User: The target is a bacterial transglycosylase SLT domain-containing protein.

Target sequence: MDTRSKSQKFREDVIRPTLNELGYGGDAAEELLLGTAAHESHLKYRTQKGGGPALGLYQMEPKTHNDIWENFLDYDKTGLADKISNFLDSDNKLDNLENNDRYATGMARAHYLRVNSPLPKSGDLDGQAKYWKDHYNTRNGKGTLDKYKRDYETYVKD

Starting minibinder: MKNLTKEEQLEIAKKLTKEFKKKQGKLDKHAKVLFTLFLQGVYEAVNDPSFKFDFEKELKRVIKVLK

The predicted pose of the binder on its target:
Amino acid sequence: MDTRSKSQKFREDVIRPTLNELGYGGDAAEELLLGTAAHESHLKYRTQKGGGPALGLYQMEPKTHNDIWENFLDYDKTGLADKISNFLDSDNKLDNLENNDRYATGMARAHYLRVNSPLPKSGDLDGQAKYWKDHYNTRNGKGTLDKYKRDYETYVKD
Amino acid sequence: MKNLTKEEQLEIAKKLTKEFKKKQGKLDKHAKVLFTLFLQGVYEAVNDPSFKFDFEKELKRVIKVLK
């Protein structure tokens, strides 16, 4: 019987295997993506409340998703884009962004890979909140460092 | 090159970042993506001593696109 929390299951069964396949894993990346999803969707919402365009547990907008492909992944020759494409279960990438958590995790990781500064270290929640605030480009007008940290504490059990 | 510490690799990456910024208008998008992922590989290697990153190979590739 699986006794793990929802956040432990998401981290261990979705985030970690996805990032290990991409070759850009480790505790720092796992914690940042887990905190991002916890803040953006409470690990629950796959569509935006109030009818906005954001999709999936990371609440990525189609505009951001398409920009990552058009201006980053389409020019990748290292294998990263191929591995992200291999997560797709259909030709509909935006449906996958909404409903395929491995694909959504890969896209969120790619979004942060475009940032030319190191990730905050594992355990640095203040640094993780600031990195998310500065670089994930949340559409949430109340996306504050304090709210990110409270959501991490509320929805991430370890 | 095989004897470089991670600190030395990071210093080389910082110098290459300066050259990248000087040349950014002349670089195509493939070169820009390659450099971005090179820098991320160096950062990850510094953050995780067990992370395997072939610095010499990736450095040679980056130097060619910055030439």

Model: Every structure and binding effect described here is computed rather than measured.

User: What does H30M/V33M/T36E do to the binder?

Model: Predicted affinity falls sharply. In the parent, His30 hydrogen-bonds to the target's Tyr75 backbone, while Val33 and Thr36 rest against target Phe72. The variant has no reliable placement, and no single swap can be blamed.

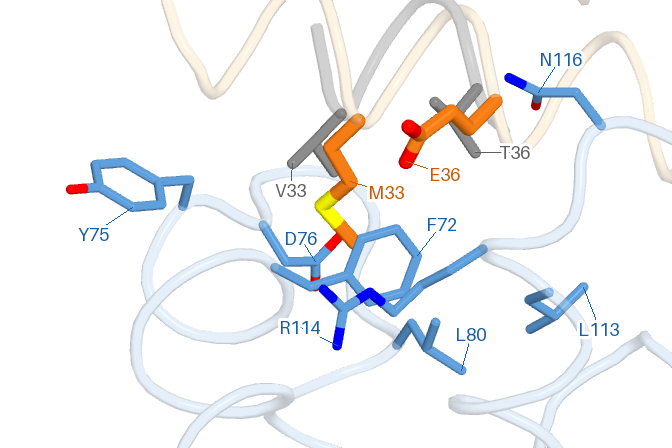
V33M and T36E near target Phe72, Tyr75 and Asp76, with old side chains gray, new ones orange and target residues blue. Each close-up shows one of several predicted models, with close polar atoms joined by dashes; a bond that most other predictions lack is treated as absent in the text.

User: And V33L alone?

Model: It is predicted to bind more weakly. Leucine keeps valine's contacts with target Phe72 and Asp76 but loses Tyr75, suggesting that the shorter, beta-branched side chain fits better.

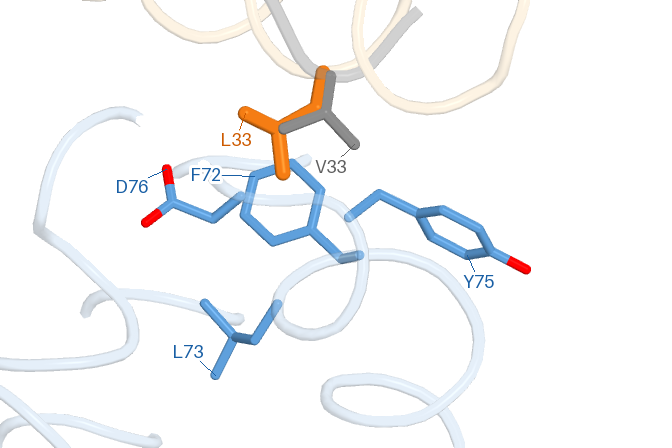
V33L beside target Phe72, Tyr75 and Asp76.

User: How does H30F/L37Q/Y43D fare?

Model: It comes out far behind in the prediction, with an uncertain binding arrangement. The parent's Leu37 nestles among target Phe72, Thr78, Leu80 and Leu113. Glutamine may suit that largely nonpolar patch poorly, though the other swaps could contribute.

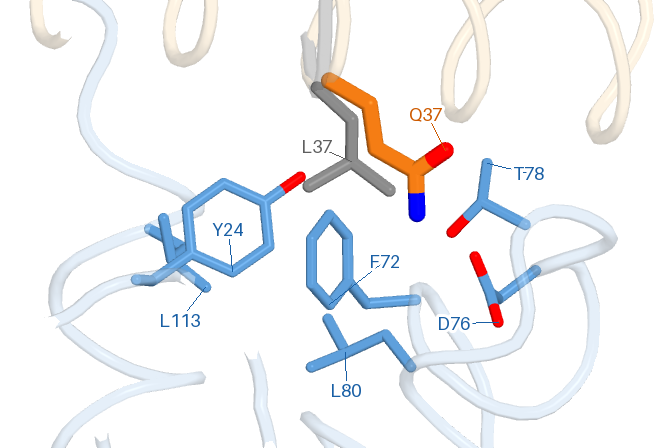
L37Q, overlaid on the parent's pose, near target Phe72, Leu80 and Leu113.

User: What about L37Y/F51Y/R61K?

Model: The modelled interaction gets much weaker. Tyr37 hydrogen-bonds to target Asp76 but gives up Leu113, and binder His30 loses its backbone bond. Positions 51 and 61 only graze the target in the parent, so the bulkier residue at 37 is the likeliest cause.

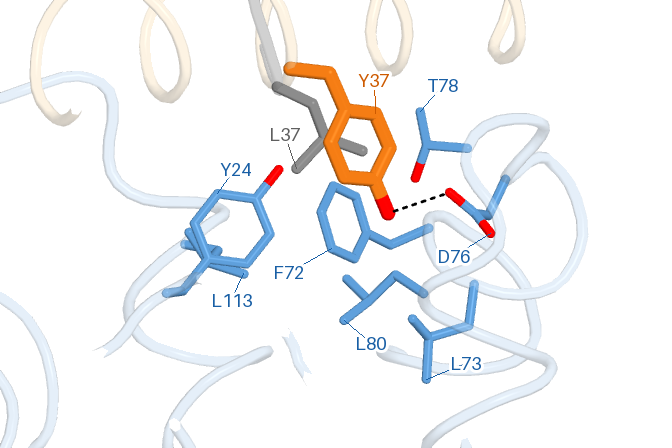
L37Y among target Phe72, Asp76, Leu80 and Leu113.

User: What happens with L37R?

Model: Predicted affinity drops steeply. Arginine gains a salt bridge to target Asp76 and hydrogen bonds to Tyr24 and Thr78, but leaves Leu80 and Leu113. The polar links apparently cannot replace that hydrophobic packing.

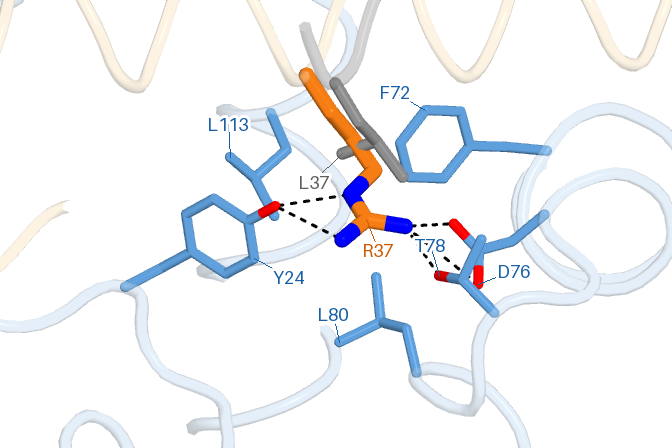
L37R with target Tyr24, Asp76, Thr78 and Leu113.

User: And Y43D by itself?

Model: The prediction is essentially unchanged, and the parent stays. Tyrosine lies against target Ser117 and Pro118, whereas aspartate keeps only Pro118. The ring seems dispensable in this design.

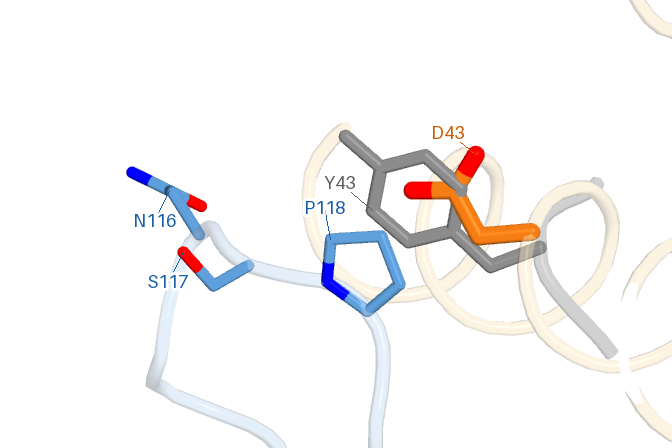
Y43D beside target Ser117 and Pro118.

User: What does E58M do?

Model: Predicted affinity rises, making this the new parent. Glu58, on the binder's third helix, has no lasting target contact, but methionine reaches target Thr78, plausibly covering its methyl group. Binder Leu37 also gains packing and a backbone hydrogen bond with target Tyr24.

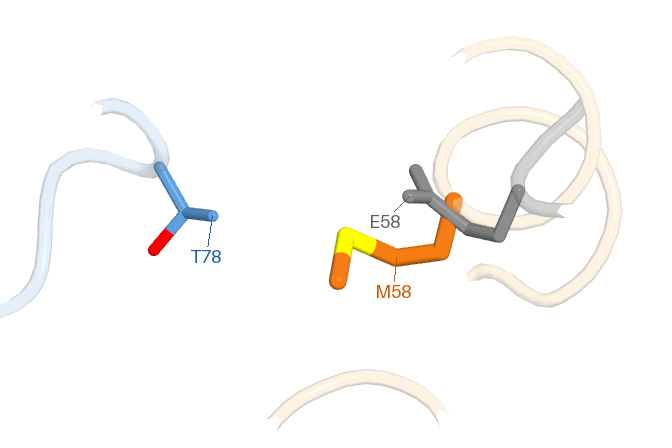
E58M next to target Thr78.

User: How does V33Y/Y43V/D48E compare with that?

Model: It is far inferior by the score and cannot be placed reliably. Tyrosine may crowd Val33's site, and glutamate may disturb Asp48's hydrogen bonds to the backbone of target Asp27 and Ala28. This step cannot separate the swaps.

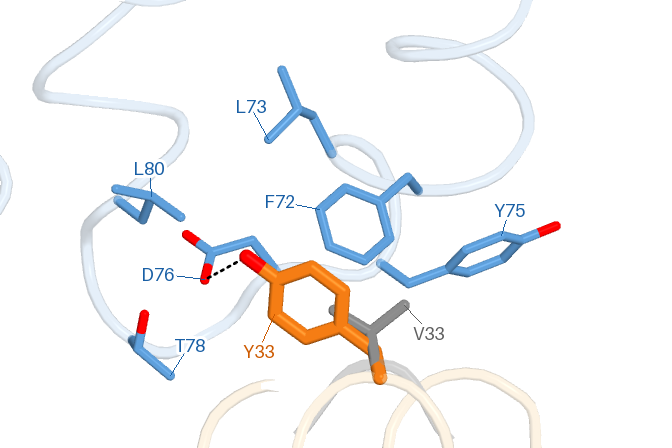
V33Y near target Phe72, Tyr75 and Asp76.

User: What about N47W?

Model: The modelled interaction gets weaker. Tryptophan retains target Lys121 and adds Pro118, but forfeits asparagine's hydrogen bond to the Leu119 backbone. Binder Leu37 also loses its bond to target Tyr24, so the large ring may shift the helix.

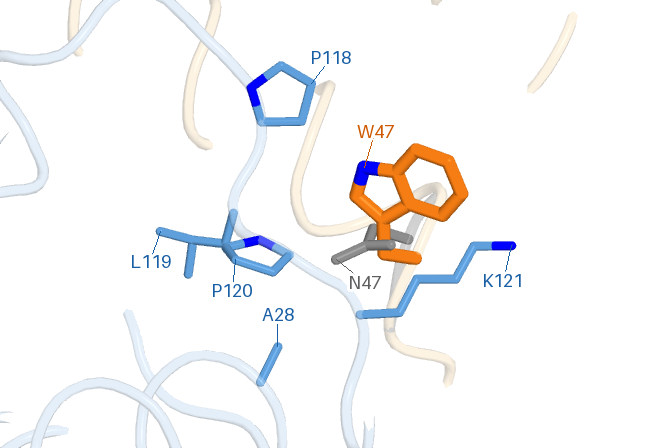
N47W by target Pro118, Leu119 and Lys121.

User: What comes of Y43D/D48N?

Model: Predicted affinity falls. Asp43 keeps tyrosine's contact with target Pro118. In the binder's loop, Asn48 removes a negative charge close to target Asp27, but it loses the hydrogen bonds to the Asp27 and Ala28 backbone and only rests against Ala28. Binder Leu37 also gives up its bond to target Tyr24. Since Y43D alone changes little in the starting design, D48N is the likelier cause, though this step does not isolate it.

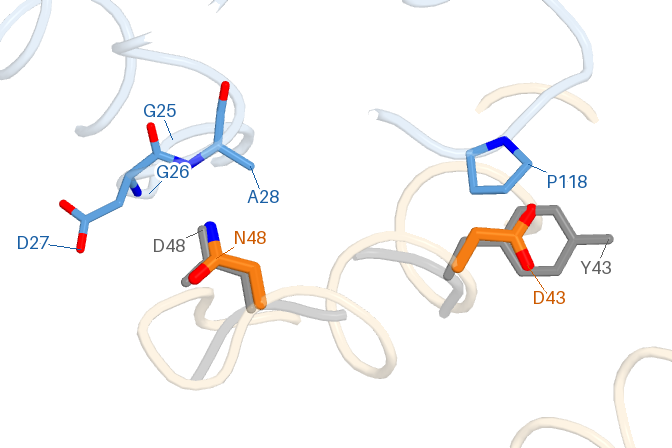
D48N and Y43D near target Asp27, Ala28 and Pro118.

User: And T36S/N47F?

Model: It comes out about level in the prediction and is not kept. Ser36 trades contact with target Phe72 for a hydrogen bond to Asn116, while Phe47 trades the bond to target Leu119 for contact with Pro118. Gains and losses may cancel.

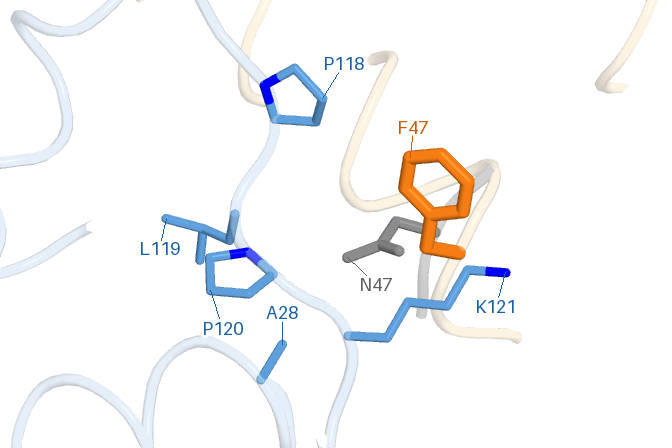
N47F beside target Pro118, Leu119 and Lys121.

User: What does L37V/E44Y give?

Model: It is predicted to bind much more weakly. Val37 touches only target Thr78, abandoning Tyr24, Phe72, Leu80 and Leu113. Residue 44 moves from target Leu119 to Tyr24 and Gly25. Valine is probably too short, but either swap could be costly.

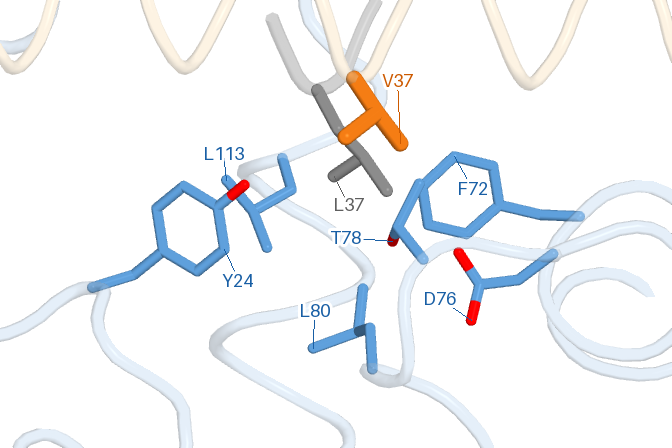
L37V among target Tyr24, Phe72, Thr78 and Leu80.

User: How about K6P/S50R/V65I?

Model: This variant is predicted to bind more tightly and becomes the parent. Arg50 replaces serine's backbone bond to target Asp27 with a salt bridge, and binder Gln40 gains contact with target Tyr24 and a bond to the Leu113 backbone. Pro6 and Ile65 make no persistent target contact but might affect the binder's fold, so the credit is unresolved.

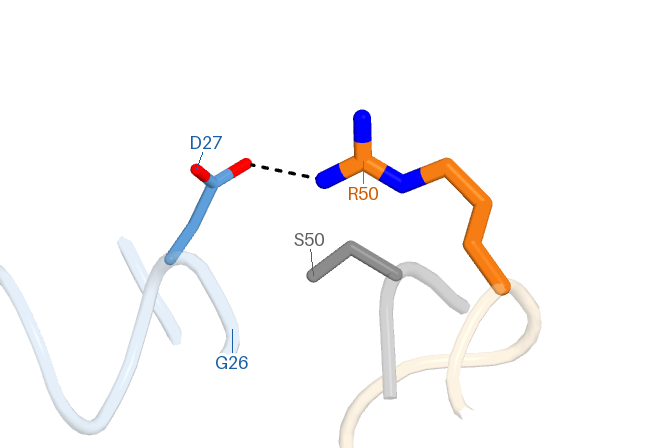
S50R beside target Gly26 and Asp27.

User: What does E44Y do alone?

Model: Predicted affinity falls a long way. Glu44 forms a salt bridge with target Arg109 in this parent, whereas tyrosine merely brushes Tyr24 and Gly25. Binder Leu37 and Gln40 lose hydrogen bonds too, suggesting that the charge pair helps seat the helix.

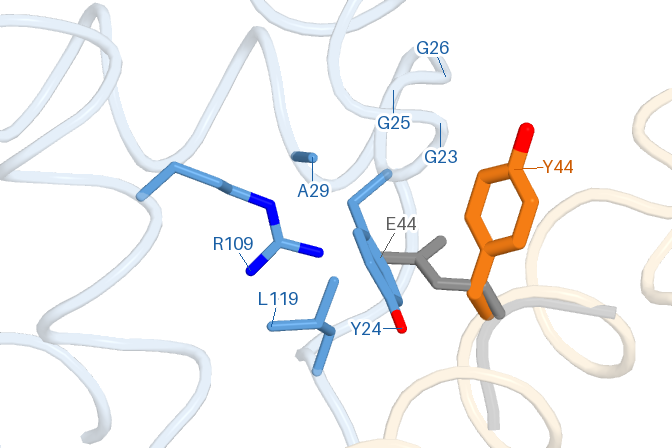
E44Y near target Tyr24, Gly25 and Arg109.

User: And Y43L?

Model: It lands far behind in the prediction, without a dependable pose. The parent's Tyr43 leans on target Ser117 and Pro118, but those contacts do not explain so large a loss, since aspartate is tolerated in the starting design.

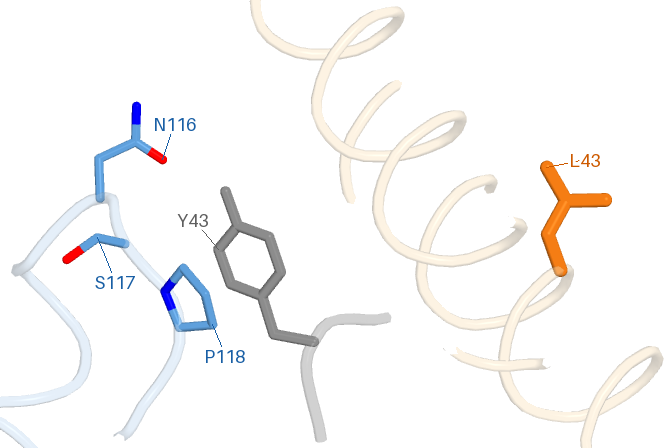
Y43L, overlaid on the parent's pose, beside target Ser117 and Pro118.

User: What about L37Q alone?

Model: The modelled interaction becomes far weaker. Glutamine hydrogen-bonds to target Asp76 and keeps Thr78, but loses Tyr24, Phe72 and Leu80. Like arginine, it seems to seek a polar partner at the expense of the hydrophobic patch.

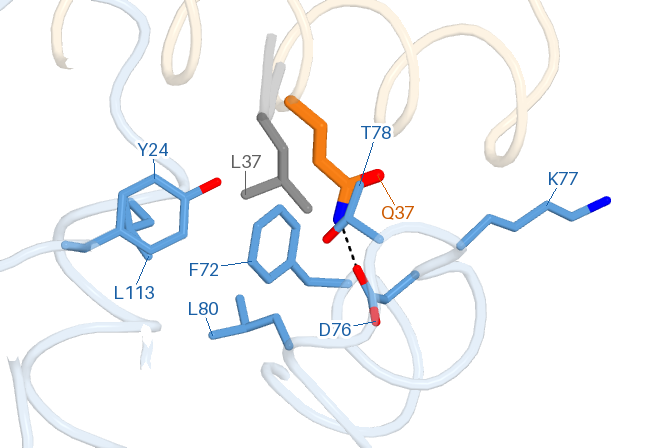
L37Q with target Tyr24, Phe72, Asp76 and Leu80.

User: How does Y43L/R50S fare?

Model: It is superior by the score and is carried forward. Leu43 touches target Pro118 without Ser117, and Ser50 exchanges the salt bridge for a bond to the target's Asp27 backbone. Binder Leu37 regains target Leu113, and binder Glu44 regains target Leu119. Leu43 thus fares very differently with Ser50 than with Arg50, perhaps because the smaller loop residue lets the helix settle.

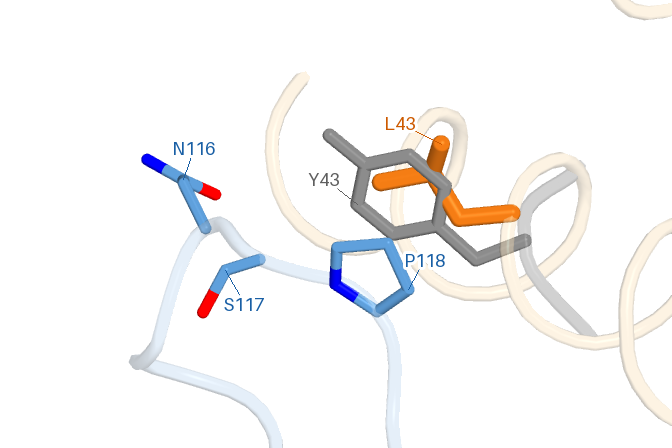
Y43L near target Asn116, Ser117 and Pro118.

User: And E44K/F51D?

Model: Predicted affinity falls greatly. Lys44 loses the salt bridge to target Arg109, which probably repels it, and turns toward Gly23 and Tyr24. Asp51 loses phenylalanine's packing against target Tyr24 and Gly25. Both swaps may contribute.

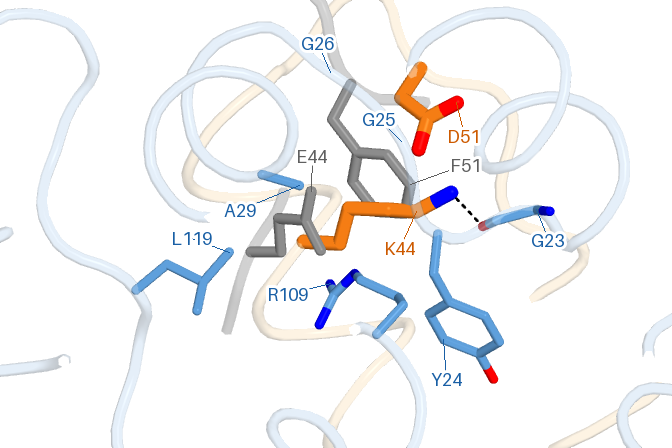
E44K and F51D near target Gly23, Tyr24, Gly25 and Arg109.

User: Which design is best overall?

Model: The one carrying K6P/Y43L/E58M/V65I, which comes out far ahead of the start in the prediction and has a confidently modelled interface.

Final sequence: MKNLTPEEQLEIAKKLTKEFKKKQGKLDKHAKVLFTLFLQGVLEAVNDPSFKFDFEKMLKRVIKILK

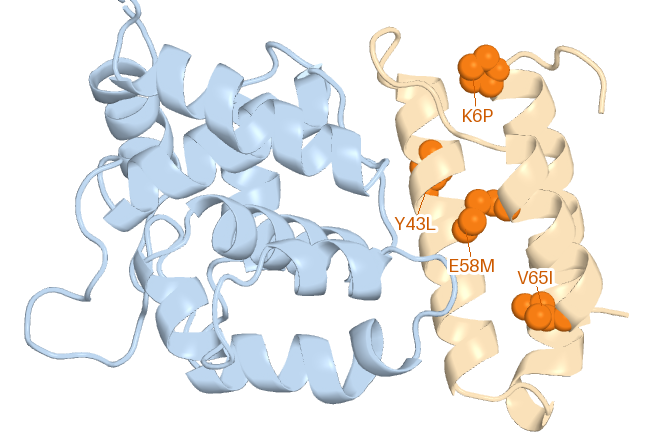
The final complex, with the target pale blue, the binder pale orange and side chains that differ from the start as orange spheres.

User: What does this target want from a binder?

Model: The predictions favor a helix that sets Leu37 among target Tyr24, Phe72, Leu80 and Leu113, a compact Val33 against target Phe72 and Tyr75, and an acidic Glu44 opposite target Arg109. Around these, they favor Met58 reaching target Thr78, and a loop whose Asp48 and Ser50 bond to the target's Asp27 backbone.

They disfavor polar or charged residues at 37, a longer side chain at 33, tryptophan at 47 and losing the acid at 44. Position 43 depends on context, with leucine favored alongside Ser50 but not Arg50.